Interviewer: What chemical problem does this site pose?

Designer: The target, an MABP domain-containing protein from Polyporales, offers strands and loops where small polar side chains, hydrophobic patches and both kinds of charge lie close together. A nanobody must cover the greasy parts while finding partners for the polar groups it buries. All structures and binding effects here are computed predictions, not measurements.

Interviewer: The target sequence is: MPWFSNIEVHYGTEQSQAPPGRLLEIKGGNDDINAGFGGKYVWLVPVKTNVHADALSSLSIAIQSKEDPTKQDLAAGAGGDYRYIVLALRDPAKITALGLLRSSDPREVPEGWNGSTEDINKGRKGDYLYLVWKSE

The starting nanobody, our first reference, is: EVQLAESGGGLVEPGGSLRLSCAASGRTSGIFEMGWGRQAPGKQRELVATIGYRGNANYVDSVKGRFTISRDNAKNTVYLQMNSLKPEDTAVYYCNALQGGRGPYGIESWGQGTQVTVSS

Backbone model:
Amino acid sequence: MPWFSNIEVHYGTEQSQAPPGRLLEIKGGNDDINAGFGGKYVWLVPVKTNVHADALSSLSIAIQSKEDPTKQDLAAGAGGDYRYIVLALRDPAKITALGLLRSSDPREVPEGWNGSTEDINKGRKGDYLYLVWKSE
Amino acid sequence: EVQLAESGGGLVEPGGSLRLSCAASGRTSGIFEMGWGRQAPGKQRELVATIGYRGNANYVDSVKGRFTISRDNAKNTVYLQMNSLKPEDTAVYYCNALQGGRGPYGIESWGQGTQVTVSS
């Protein structure tokens, strides 16, 4: 069962540039993080690992007004706050599946998915958007 | 830079219950996960329960079904309801938090601990 050691951020100017292996929205919806905000296309591509010590256990989203040029902005080209993935390795349960949840209901908790970030779209209009995971 | 203050420990008989609380203060922005670890005498500290910002909870097998973790995001407070306590649950219980920082990884903080003793 694969684990993941990182999540890469991939940019594009058109939908046809969507990378293979990108995280999909779990109900078949739009997988562009930046959809509807007028910036670049933004997709997430997980990096697999078979090394348990490198395996991610949880994730968060940092939203901030100041740019960090060492990190990849999930809101690239859309203006407003910068949005960055925060990684964690601490928990003994490791992430074994990743996806996106796009919802009009902030309380939606998809069955079988036992982890979630904060809303990636916090502070901008649009659907609620979460990075979600299963862990074991 | 974040301070974690535990309370609610004590002495209880086997089969009894305790409720632990932990309040975070100081630089609390960006806390995305909270939890409880425990350290029994002569053993390493182990995480026993964690809870994410949206309430997704995880437990180690030895406490699953007996312990319930919950959090109040407005108060930056995490709780551990411990039911059906056993002598093997005797330990110092530590509050734990993960918080975003300057690097790509979250930063872990631990509290000072509260003693739980299960004894007849």

Numbering runs sequentially along each chain. What do L98->P and G103->I in CDR3 do?

Designer: Predicted binding is much weaker. In the reference, binder L98 rests against target R90, and the G103 backbone hydrogen-bonds to target K71. This candidate has no reliable placement, so its contacts are unknown. Proline and branched isoleucine both restrict the backbone, which may distort the loop.

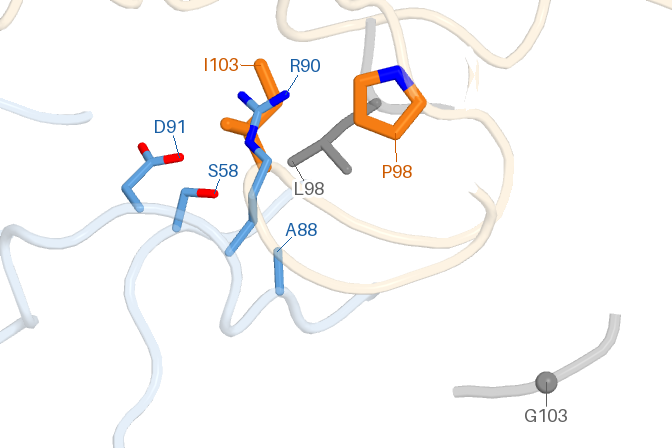
L98->P and G103->I laid onto the earlier pose near target A88 and R90, with old side chains gray, new ones orange and target residues blue. In every panel, a dashed line is a polar contact in that particular model; the text counts only contacts that most of the models share.

Interviewer: And R54->L in CDR2 with N96->D in CDR3?

Designer: The candidate ranks lower. Binder R54 hydrogen-bonds to target S116 and the backbone of P106 and E108, and lies against Y130. Leucine cannot make such bonds and only grazes S116 and T117. Binder D96 turns a hydrogen bond with target R90 into a salt bridge, which apparently does not compensate.

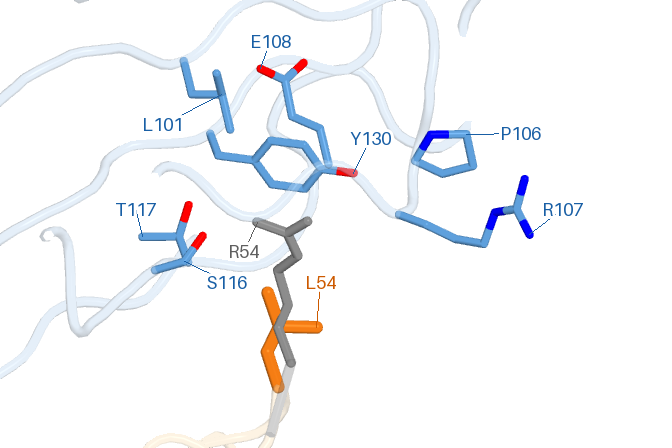
R54->L beside target P106, E108, S116 and Y130.

Interviewer: What about G100->T in CDR3?

Designer: Predicted affinity is higher, and this becomes the reference. The glycine hardly reaches target V86, whereas threonine sits against both A62 and V86. Its small branched side chain probably fills spare room on that hydrophobic patch.

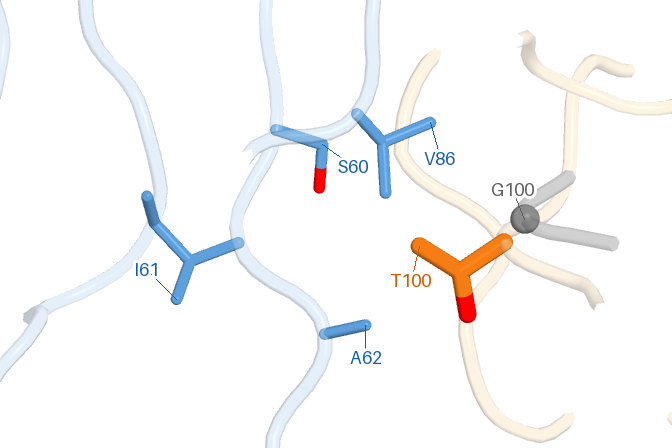
G100->T beside target A62 and V86.

Interviewer: With T100 in place, how does Y53->W in CDR2 fare?

Designer: It ranks about level, so the reference stays. Either ring leans on target E118, and the larger one seems to add little, although binder R54 gains a hydrogen bond to target Y130.

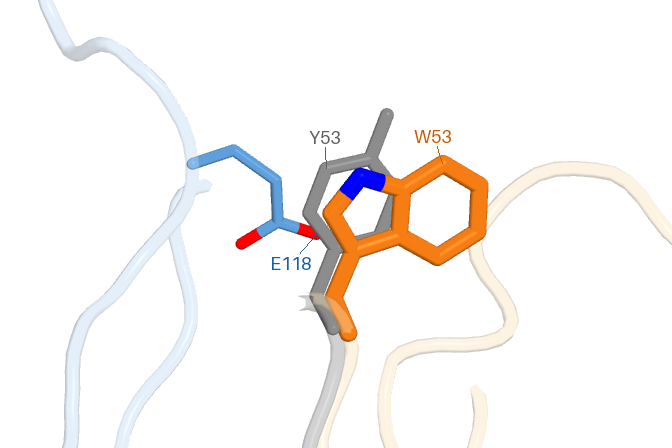
Y53->W beside target E118.

Interviewer: And Y59->W, also in CDR2?

Designer: Predicted binding is essentially unchanged, and the tyrosine stays. It only brushes target P92, and tryptophan makes no lasting contact, suggesting a peripheral position.

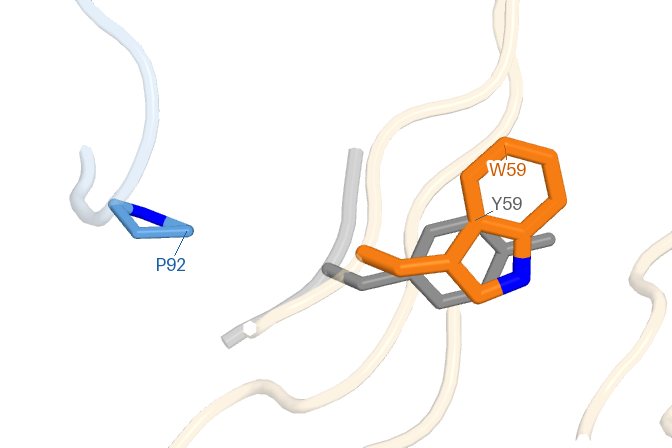
Y59->W near target P92.

Interviewer: What happens with E33->K in CDR1, plus G101->N and P104->G in CDR3?

Designer: The model finds this candidate far less likely to bind and cannot place it with confidence. In the reference, binder E33 hydrogen-bonds to target S58 and forms a salt bridge with R90, G101 skims target K71, and P104 pairs backbones with target L87. Lysine could repel R90, and losing proline could loosen the loop, but the effects cannot be separated.

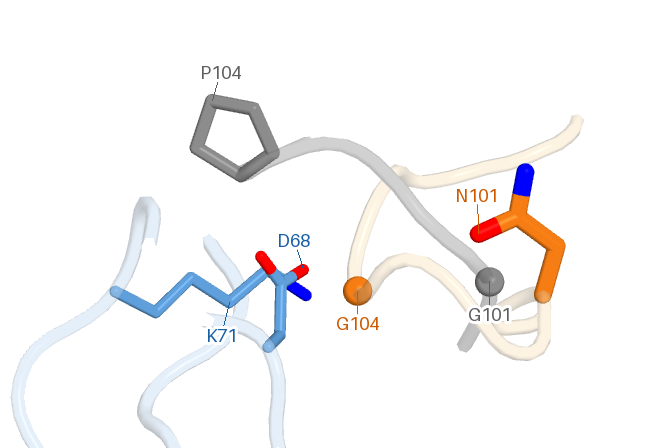
P104->G and G101->N laid onto the earlier pose near target D68 and K71.

Interviewer: Next, F32->Q in CDR1 with N96->Y and T100->A?

Designer: These are expected to reduce affinity sharply, and the binder shifts. Its F32 covers target L59, S60, V86 and A88, while glutamine meets only A62. Binder Y96 loses the hydrogen bond to target R90, and A100 scarcely reaches target V86. Reduced hydrophobic cover and the lost bond may both matter.

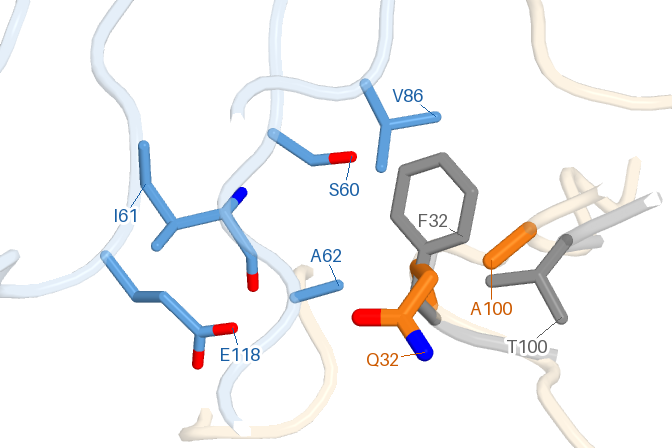
F32->Q and T100->A near target S60, A62 and V86, with the old binder laid onto the new pose.

Interviewer: What does G106->V in CDR3 do alone?

Designer: Predicted affinity is far lower. The glycine hydrogen-bonds backbone to backbone with target L87. Valine touches target A88 instead, and binder P104 and Y105 also lose their hold on L87. A side chain here seems to disturb the loop's close approach to the strand.

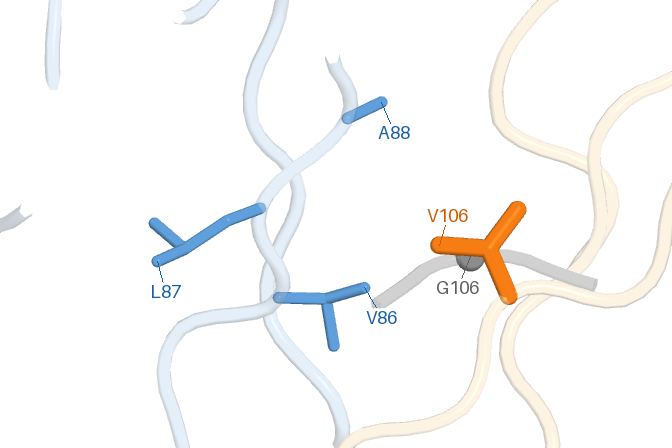
G106->V beside target V86, L87 and A88.

Interviewer: How about R54->D, N56->H and Y59->F, all in CDR2?

Designer: The candidate ranks much lower, in a shifted pose. Binder D54 gives up the arginine's bonds and pairs with target K122, but sits near the like charge of E118. Binder H56 moves from target N114 and G115 to S116, T117 and E118, while F59 grazes target N114. The new contacts seem a poor exchange, as binder F32 and E33 also lose some of theirs.

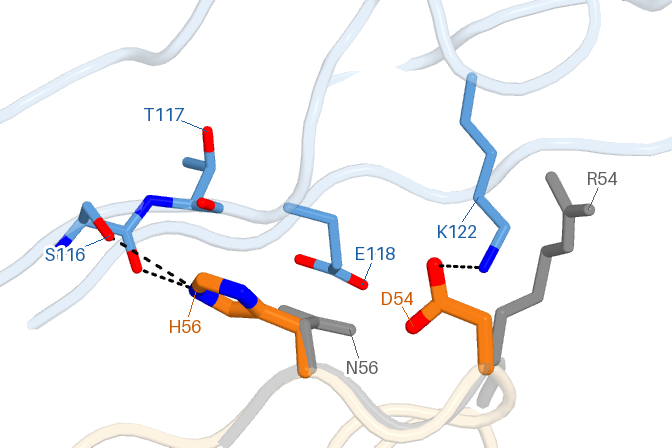
R54->D and N56->H near target S116, E118 and K122, with the old binder laid onto the new pose.

Interviewer: And T50->S with R54->A in CDR2?

Designer: Much weaker binding is predicted, again with a shift. Binder position 50 touches target R90 only lightly as either residue. Alanine at 54 meets target K122 and has none of the arginine's hydrogen bonds. Each replacement of R54 accompanies a decline, suggesting that it anchors CDR2, though it is never changed alone.

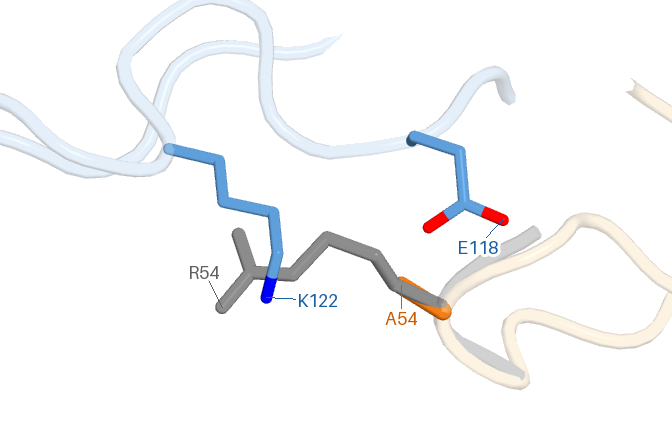
R54->A near target E118 and K122, with the old binder laid onto the new pose.

Interviewer: Back in CDR3, what of G103->H and Y105->R?

Designer: By the model, binding is far less likely. Binder H103 loses the backbone bond to target K71. Binder Y105 lies across target L87 and L89, but arginine keeps only L89, and the G106 backbone bond to L87 disappears. Those leucines probably suit a ring better than a charge, though losing the glycine may also contribute.

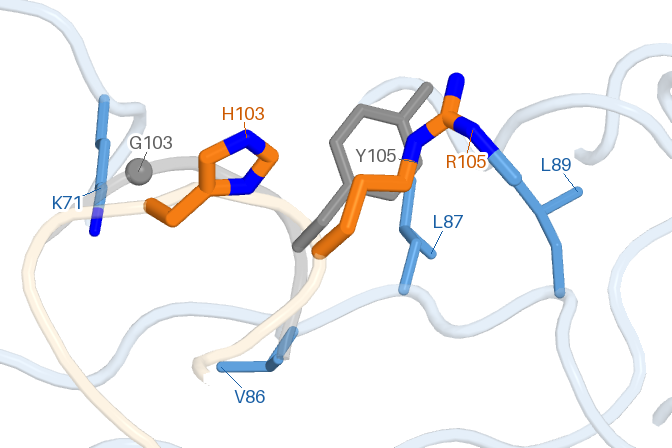
Y105->R and G103->H near target K71, L87 and L89.

Interviewer: What do G52->N and Y53->N do in CDR2?

Designer: They are expected to enhance affinity, and both enter the reference. Binder G52 has no stable partner, whereas N52 hydrogen-bonds to the backbone of target S116. Binder N53 keeps the contact with target E118 and adds a hydrogen bond. Small amides seem to suit this polar stretch, even though binder R54 loses its bonds to the target's P106 and E108 backbone.

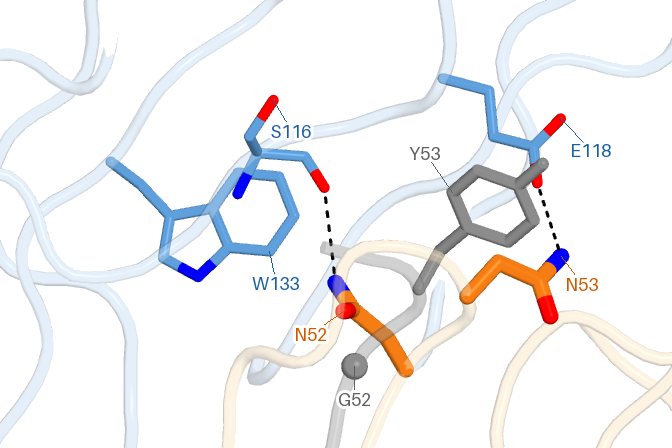
Y53->N and G52->N beside target S116 and E118.

Interviewer: On that reference, what about G106->S?

Designer: It ranks far lower. Serine retains the backbone pairing with target L87 and even adds a hydrogen bond there, so the contacts do not explain the result. Taken with valine, it suggests the loop needs a backbone shape that glycine adopts most easily.

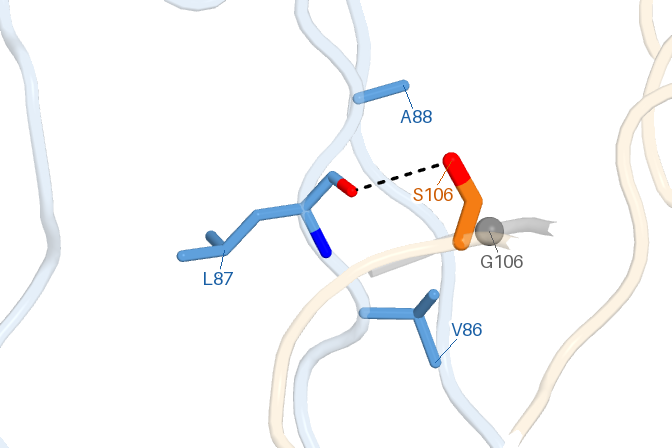
G106->S beside target V86, L87 and A88.

Interviewer: And T28->I and E33->N in CDR1, with N56->F?

Designer: Predicted binding is stronger, and all are carried forward. Binder position 28 makes no steady contact either way. Binder N33 trades the salt bridge and the bond to target S58 for hydrogen bonds to target R90 and D91, plausibly because a neutral amide suits both charges. Binder F56 gives up a hydrogen bond to the target's S116 backbone but spreads over V109, N114, G115 and S116. Binder R54 also regains its bond to target P106. No single replacement can claim the gain.

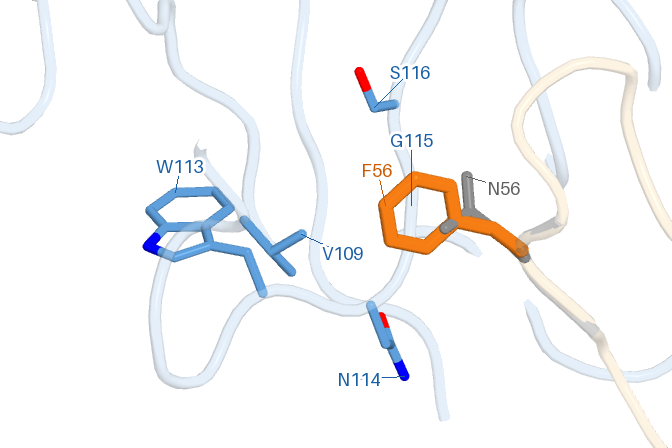
N56->F beside target V109, N114, G115 and S116.

Interviewer: How do N52->F and N58->R in CDR2, with R102->F in CDR3, compare?

Designer: Predicted affinity is much lower. Binder F52 loses the bond to the target's S116 backbone and meets S58 instead. Binder R58 still touches target A93, but drops the asparagine's hydrogen bond there and its contact with D91. Binder F102 settles against target K66 and D68, where arginine only skims D68. Binder N33 also loses its bonds to target R90 and D91, so added bulk may be disrupting the polar network.

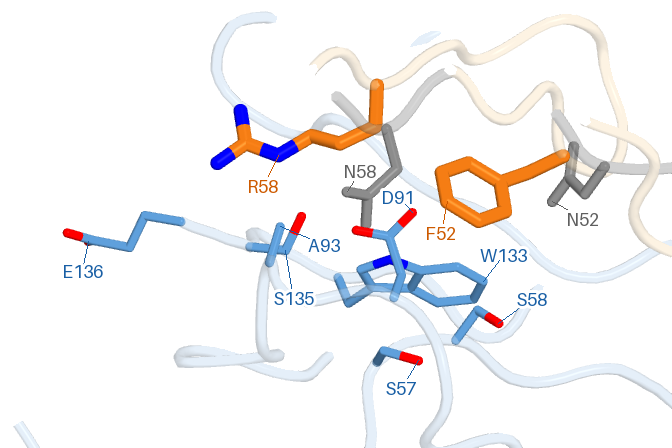
N58->R and N52->F near target S58, D91 and A93.

Interviewer: Which design comes out best overall?

Designer: The one carrying T28->I, E33->N, G52->N, Y53->N, N56->F and G100->T. It ranks far above the start, with a confidently predicted interface.

Its sequence is: EVQLAESGGGLVEPGGSLRLSCAASGRISGIFNMGWGRQAPGKQRELVATINNRGFANYVDSVKGRFTISRDNAKNTVYLQMNSLKPEDTAVYYCNALQTGRGPYGIESWGQGTQVTVSS

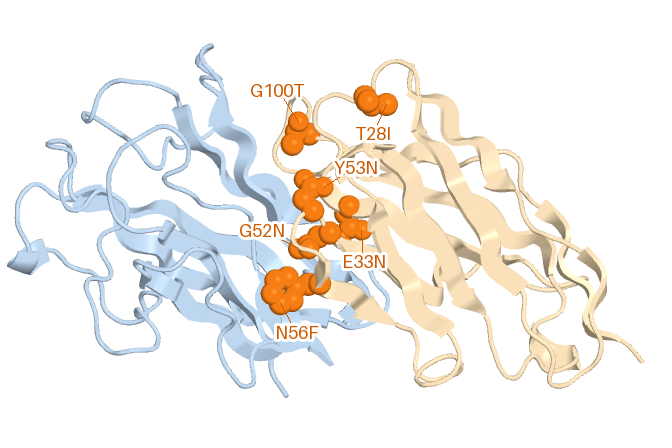
The final complex, with the target pale blue, the binder pale orange and side chains that differ from the start as orange spheres.

Interviewer: What does this target want from a binder?

Designer: The predictions favor a CDR3 that pairs its backbone with target L87 through P104 and G106, keeps glycine at 103, and lays Y105 over the target's L87 and L89. They favor binder F32 and a small branched T100 on the patch around target A62 and V86.

Around target R90 and D91, they favor neutral amides at binder 33, 58 and 96, with L98 and E108 alongside. In CDR2, they favor N52 and N53 bonding to target S116 and E118, a long hydrogen-bonding R54, and an aromatic F56 toward target V109.

Larger rings at binder 53 or 59 offer no predicted gain. The clearest thing to avoid is a side chain at binder 106. Removing R54, stiffening CDR3, putting positive charge near target R90 and crowding binder 52 and 58 also look unfavorable, though that evidence comes from combined replacements.